Engineer: The target is a Sel1 repeat family protein from Sulfuriferula nivalis: MGWTLTLYQQSATQGYAPAQFQLGIMYDFGKGVQQDYVKAMNWYQKAADQGIAGAQNNLGFIYAKGKGVPQDYIQAMKWYMLAVNNGFTPAMQNMQNIKQLGVAVENGI

The starting nanobody, numbered sequentially along its chain, is: QVQLQESGGGLVQAGGSLRLSCAASGGTFSIDAMAWFRQAPGKAREFAAGIDWNTGSTDYEDSVKGRFTISRDNAKNTMYLQMNSLKPEDTAVYYCAASDYYRYGNRFAEERMDYWGKGTQVTVSS

Co-folded model of the target and the binder:
Amino acid sequence: MGWTLTLYQQSATQGYAPAQFQLGIMYDFGKGVQQDYVKAMNWYQKAADQGIAGAQNNLGFIYAKGKGVPQDYIQAMKWYMLAVNNGFTPAMQNMQNIKQLGVAVENGI
Amino acid sequence: QVQLQESGGGLVQAGGSLRLSCAASGGTFSIDAMAWFRQAPGKAREFAAGIDWNTGSTDYEDSVKGRFTISRDNAKNTMYLQMNSLKPEDTAVYYCAASDYYRYGNRFAEERMDYWGKGTQVTVSS
């Protein structure tokens, strides 16, 4: 576990986007490290800025639920849209879920 | 707030069957996934079975594969767990859990479930 974390950390610090994404996942889910949404978000941000669609989707999730940051559906939609544009089609359902919340709130449900 | 209500637990002899139900109500109904977790006496709670709410795709922990079947009724917002060929090792409190957004990674991870039921006891006697 420590060897695997160290290798990902070295690669991620050098700017390797897949390692940045993997570190984000490790902190997001508490795999081999203590779970930490702020650290997860920071690593996801670096990978997402380099076009990693899974990281873009998971950033969208963090904003949609307000995990370690204030909830922000506008930011969530932005990141989900980027994920879809980069080929991560499951983010389309996340976008629809946010849209349905807006309609439900507006219609008094 | 989404509320999850389990039912169907009980006492059964080894080799028998039970069917658990979990009804979701209240709050937002944009369910992404639902799952059953179980906690045996003195053990950590563990994933047992999960289902993608939109596609119906399922996943199972290895020790229950082939014996447990998860299913859903989207119209009733209800998930089911058919448990066949039950063993004493299946004795546990079974919890219903749900999430409302897809996230890449471990989709059925315990720490990623947004809503939890109170649990229902399943006891399998030898």

Analyst: Every structure here is a model, and every effect on binding is computed from those models rather than measured.

Engineer: How does predicted affinity change with Y104V, in the binder's CDR3?

Analyst: The starting design has no reliable pose, so the tyrosine's contacts are unknown. Predicted affinity holds about steady, and the start remains the current lead. The valine rests against target F21 and F88, with a backbone hydrogen bond to target N58, suggesting that a small hydrophobic side chain can serve here.

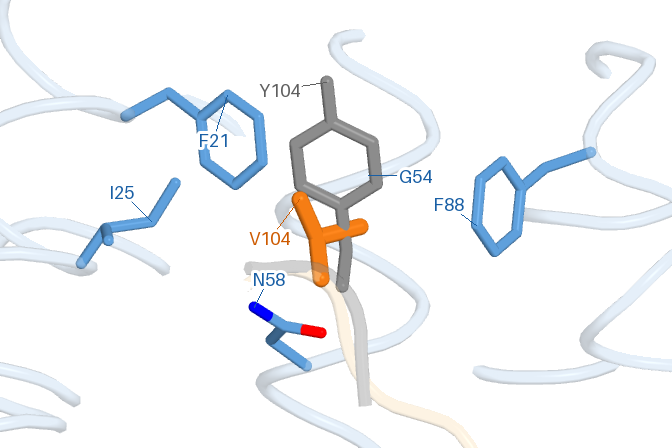
Y104V, with the old side chain gray, the new one orange, and target F21, I25, N58 and F88 blue. Only one of the repeated predictions is pictured each time, with dashes for its possible hydrogen bonds; the text goes by what most predictions agree on, which may be fewer bonds.

Engineer: Say we put D114E and Y115A into CDR3. Is a gain, a loss or no real change expected?

Analyst: A predicted loss. Neither the lead nor the mutant is placed with confidence, so contacts cannot tell us whether the longer acid or the missing ring matters.

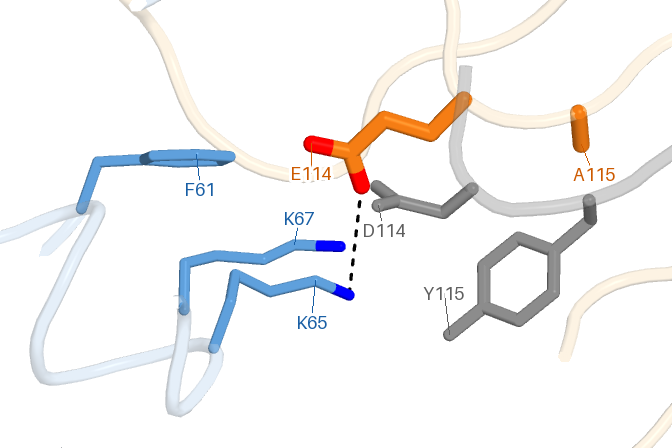
D114E and Y115A with target F61, K65 and K67.

Engineer: Does Y102Q, also in CDR3, weaken or strengthen modelled binding?

Analyst: This tyrosine's partners are likewise unknown, and replacing it weakens modelled binding. The mutant has no dependable pose, so lost aromatic surface is only a guess at the cause.

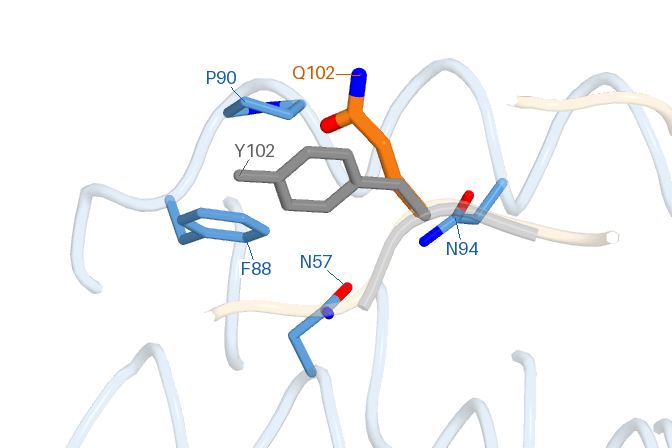
Y102Q with target N57, F88, P90 and N94.

Engineer: Compare the CDR3 mutant R112G with the current lead. Which is predicted to bind more tightly?

Analyst: The arginine has no contacts we can trust. The prediction favors R112G, which becomes the current lead. The binder now has a defined pose, with the glycine just grazing target F29. Arginine may suit this spot poorly, but so faint a contact doesn't explain the gain.

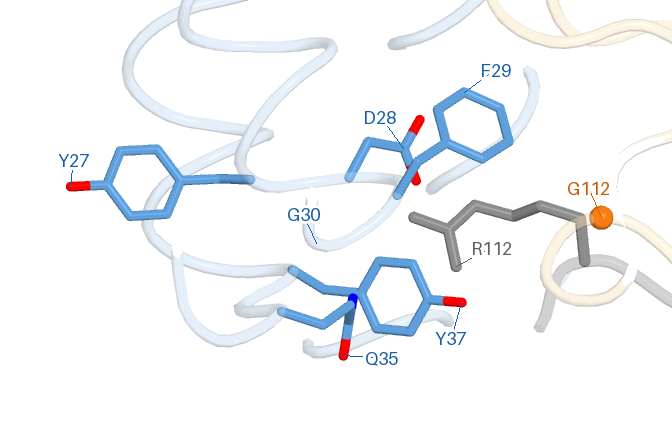
R112G with target D28, F29, Q35 and Y37.

Engineer: Would N54G in CDR2, together with Y115N, give the target a stronger predicted partner?

Analyst: In the lead, binder N54 lies against target Q93, and binder Y115 hydrogen bonds to target K65. No, a weaker partner is predicted. The pose becomes uncertain, and losing either contact could be responsible.

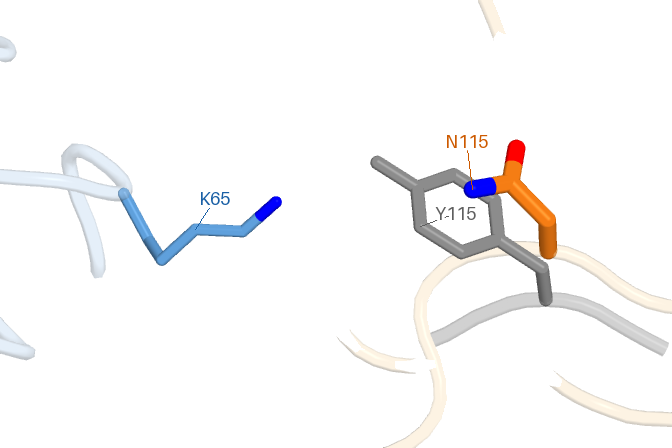
Y115N with target K65.

Engineer: Sort G105S in CDR3 by its prediction: stronger binder, weaker binder or no change.

Analyst: The glycine's backbone hydrogen bonds to target K31. The mutant is a weaker binder in the model. Serine only brushes target I25 and F29, while binder N106 loses target K31 and binder T28 loses target A104. The loop may need a backbone shape that glycine adopts more easily.

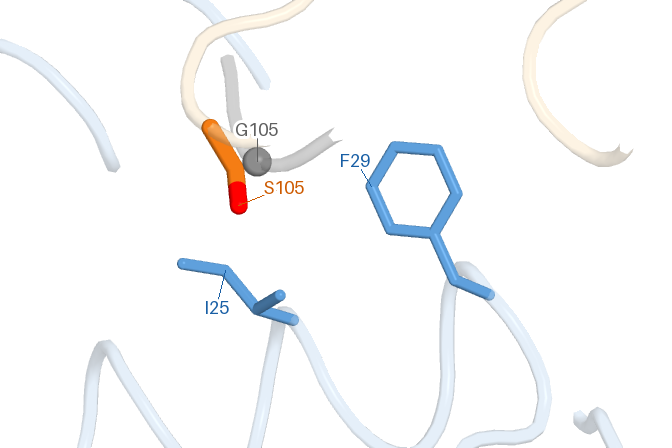
G105S with target I25 and F29.

Engineer: What happens to predicted affinity with R103Y in CDR3?

Analyst: The arginine lies against target D28, F29 and F61 and forms a salt bridge with that aspartate. Predicted affinity falls sharply, and no clear pose remains. Tyrosine could plausibly meet the aromatic rings, but it cannot replace the charge pairing.

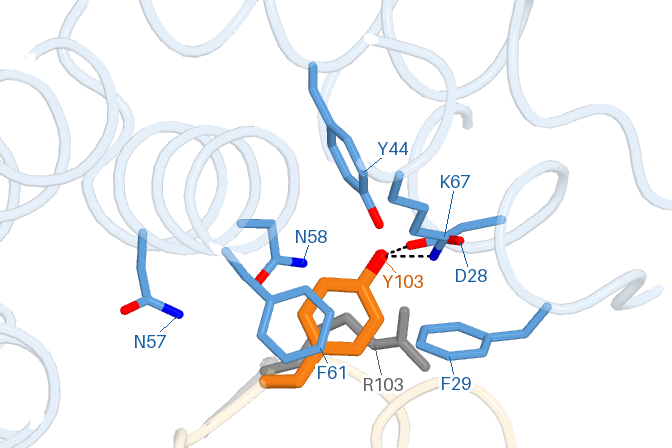
R103Y with target D28, F29, N58 and F61.

Engineer: Suppose we introduce D114R. Gain, loss or no real change in computed binding?

Analyst: The aspartate sits against target K65. The computed result is a large loss, with no settled pose. A positive side chain beside that lysine probably turns attraction into repulsion.

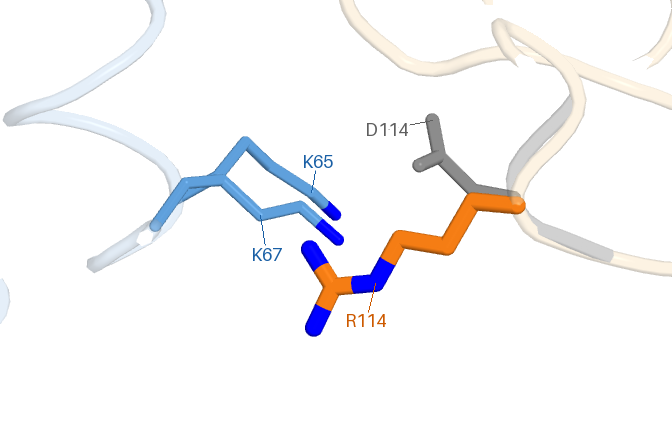
D114R laid onto the earlier design's pose, with target K65 and K67.

Engineer: Do F29S and A33V, in the binder's CDR1, weaken or strengthen predicted binding?

Analyst: Neither original residue touches the target consistently. Together the mutations weaken predicted binding. The serine skims target Q100, and the valine makes no lasting contact. Binder T28, Y101 and G105 lose their contacts with target A104, A64 and K31, respectively. The original residues may help support the loops, though their roles can't be separated.

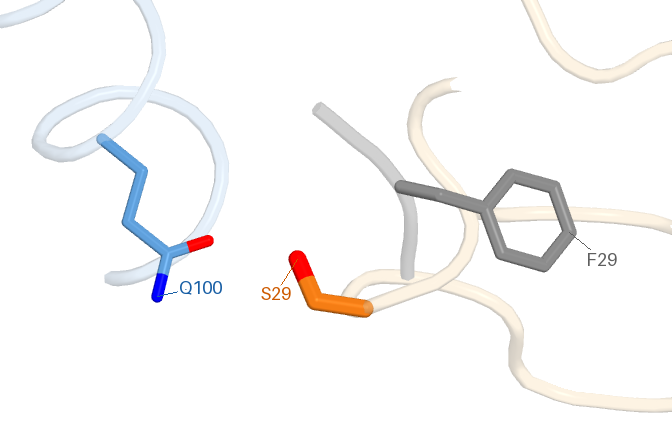
Binder F29S with target Q100, the old binder laid onto the new pose.

Engineer: Is the CDR3 mutant carrying D100Y and D114M expected to be a stronger partner than the current lead?

Analyst: Binder D100 makes a salt bridge to target K65 and a backbone hydrogen bond to target N97, and binder D114 touches the same lysine. No, a much weaker one is expected, and it can't be placed reliably. Removing both acids around that lysine is a likely cause, with each one's share unknown.

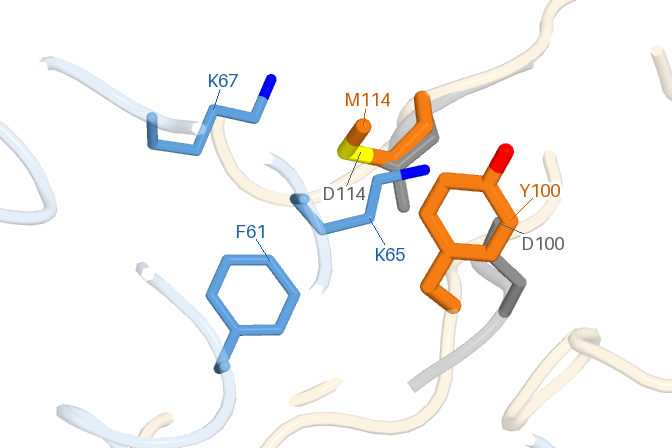
D100Y and D114M laid onto the earlier design's pose, with target F61, K65 and K67.

Engineer: Which bin does the model give R103W: stronger, weaker or unchanged?

Analyst: This again replaces the arginine that pairs with target D28 beside target F29 and F61. The model gives a far weaker binder with no convincing pose. Both aromatic replacements fare badly, which suggests that ring packing cannot stand in for a flexible, positively charged side chain.

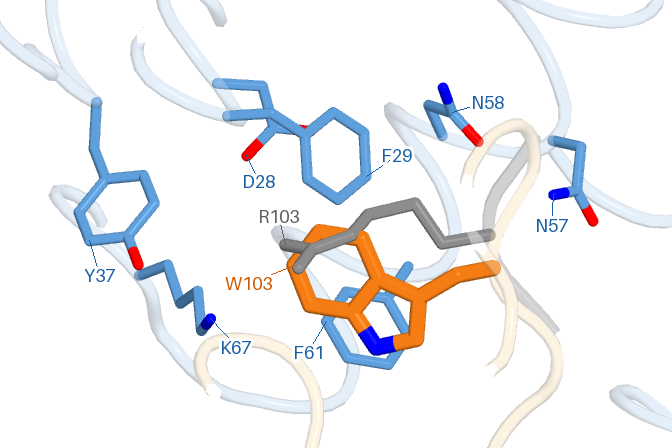
R103W with target D28, F29, Y37 and F61.

Engineer: Describe the change in predicted affinity from Y104V plus N106D, both in CDR3.

Analyst: Binder Y104 contacts target F21, I25 and F88, with its backbone bonded to target N58. Binder N106 rests on target F29 and K31. Predicted affinity rises, and both mutations join R112G in the current lead. Valine keeps the tyrosine's contacts except target I25. Aspartate keeps the asparagine's and adds a salt bridge to target K31, although binder G105 loses its backbone bond to that lysine. The new charge pair is a plausible reason, since Y104V alone is neutral in the starting design, but that is a different background and N106D is not isolated.

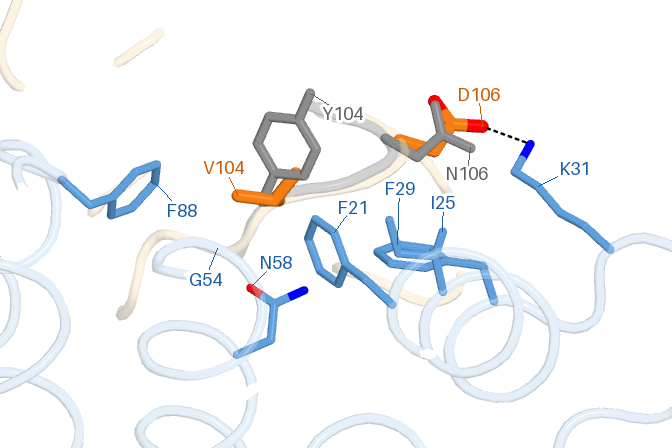
Y104V and N106D with target F21, F29, K31, N58 and F88.

Engineer: Say we now make G112Y. Is that a predicted gain, a loss or no real change?

Analyst: The glycine hardly reaches target F29. It's a predicted gain, and G112Y is carried into the current lead. Tyrosine packs against that phenylalanine, and binder R103 picks up contact with target N58. Since a large ring is accepted, arginine's drawback here is probably its charge or shape more than its size.

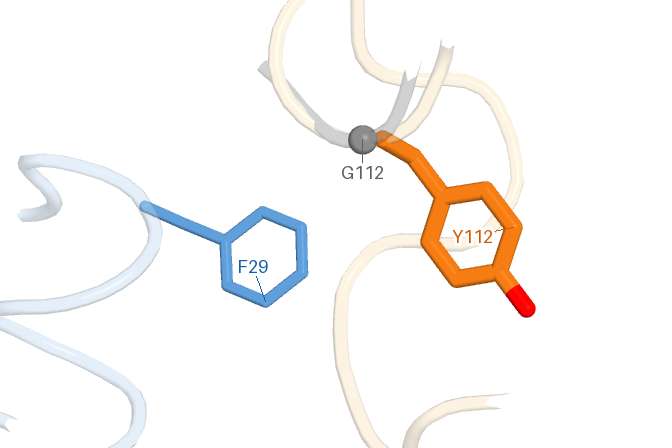
G112Y with target F29.

Engineer: Do Y102N and V104S together strengthen or weaken computed binding?

Analyst: Binder Y102 lies on target F88 and P90, with backbone hydrogen bonds to target N57 and N94. Binder V104 meets target F21 and F88 and bonds through its backbone to target N58. The pair greatly weakens computed binding and leaves the pose unresolved. Small polar side chains probably cover this hydrophobic patch poorly, though either mutation could dominate.

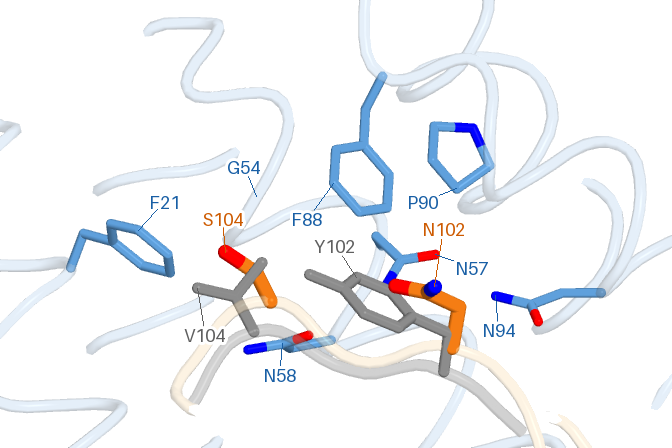
Y102N and V104S with target F21, N57, N58, F88, P90 and N94.

Engineer: Between Y115A and the current lead, which binds more tightly in the model?

Analyst: The tyrosine hydrogen bonds to target K65. The lead is modelled as tighter. Alanine has no stable contact, and binder D114 loses a salt bridge to target K67, although binder S30 gains a hydrogen bond to target Q93. The tyrosine may both hold its lysine and help position the neighboring acid.

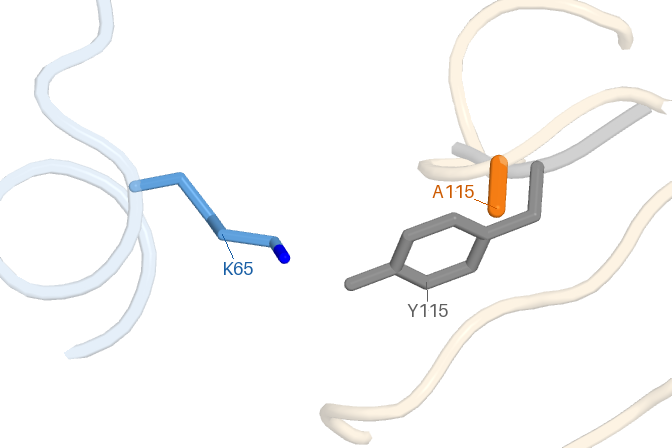
Y115A with target K65.

Engineer: Does Y101H in CDR3 offer the target a stronger predicted partner?

Analyst: This tyrosine nestles among target F61, A64, K65, N94, N97 and I98, all in helices. No, the prediction is a weaker one. Histidine retains target F61, N94 and I98 and hydrogen bonds to target Y80, but binder D106 loses its salt bridge to target K31. The new bond apparently doesn't repay that loss and the reduced packing.

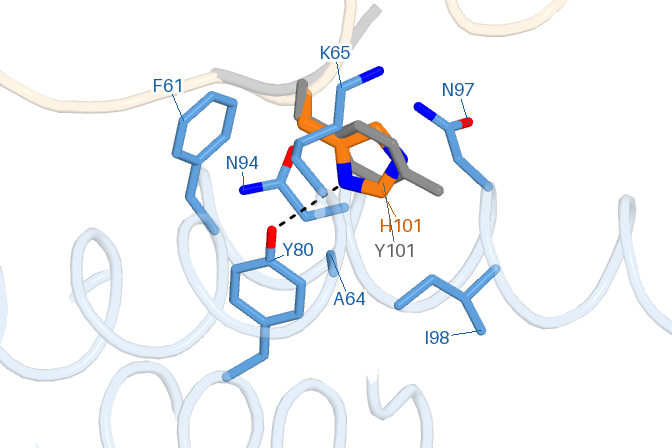
Y101H with target F61, A64, K65, Y80, N94, N97 and I98.

Engineer: Classify V104Y with D106S: predicted stronger, weaker or unchanged?

Analyst: The valine touches target F21, F88 and N58, while the aspartate lies on target F29 and pairs with target K31. The mutant is predicted to be far weaker. Tyrosine keeps the valine's contacts and adds target I25, but serine retains only target F29. Binder D114 and Y115 lose their hold on the target's K65 and K67 patch, while binder F29 and S30 gain contacts with target Q100 and N97, respectively. Losing the acid may let the binder shift, but the mutations aren't tested separately here.

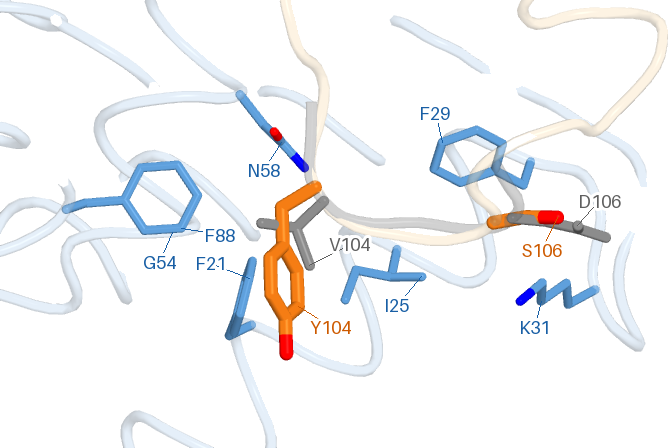
V104Y and D106S with target F21, I25, F29, K31 and F88.

Engineer: How does predicted affinity respond to V104H?

Analyst: The valine sits against target F21 and F88, its backbone bonded to target N58. Predicted affinity drops steeply, and no trustworthy pose emerges. Tyrosine is tolerated here in earlier leads, so histidine's polarity seems a likelier problem than its bulk.

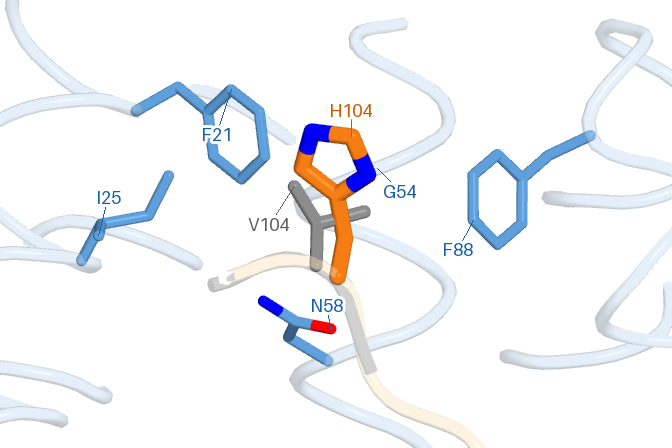
V104H with target F21, I25, N58 and F88.

Engineer: Which design is best overall?

Analyst: The lead carrying Y104V, N106D and R112Y, the last reached by way of glycine. It is predicted to bind far better than the start, with a confidently modelled interface. Its sequence is: QVQLQESGGGLVQAGGSLRLSCAASGGTFSIDAMAWFRQAPGKAREFAAGIDWNTGSTDYEDSVKGRFTISRDNAKNTMYLQMNSLKPEDTAVYYCAASDYYRVGDRFAEEYMDYWGKGTQVTVSS

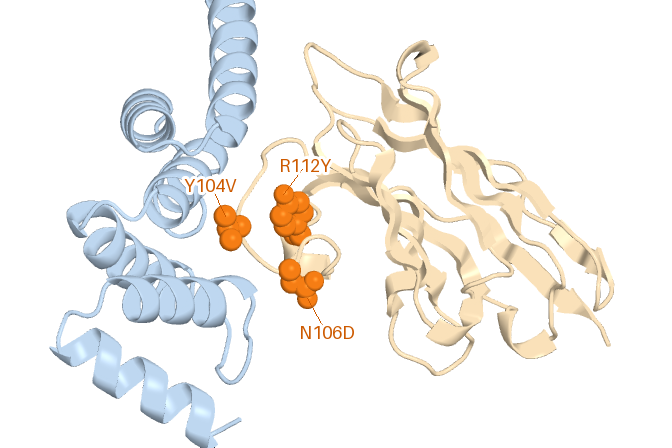
The final complex, with the target pale blue, the binder pale orange and side chains that differ from the start as orange spheres.

Engineer: What does this target want from a binder?

Analyst: The predictions favor an interface carried by CDR3, with some help from CDR1, where S30 hydrogen bonds to target N97 and Q100. They favor matched charges: arginine at binder 103 for target D28, and aspartates at binder 100, 106 and 114 for target K65, K31 and K67, respectively.

They also favor covering the target's hydrophobic surfaces. That means tyrosine at binder 101 against target F61 and I98, tyrosine at 102 against target F88 and P90, a hydrophobic residue such as valine at 104 against target F21 and F88, and tyrosine at 112 against target F29. Binder Y115 adds a hydrogen bond to target K65, and glycine is preferred to serine at binder 105, beside a stretch whose backbone bonds to target asparagines.

The predictions argue against aromatics at binder 103, arginine at 112 or 114, histidine at 101 or 104, and trading the tyrosines at 102 or 115 for smaller side chains.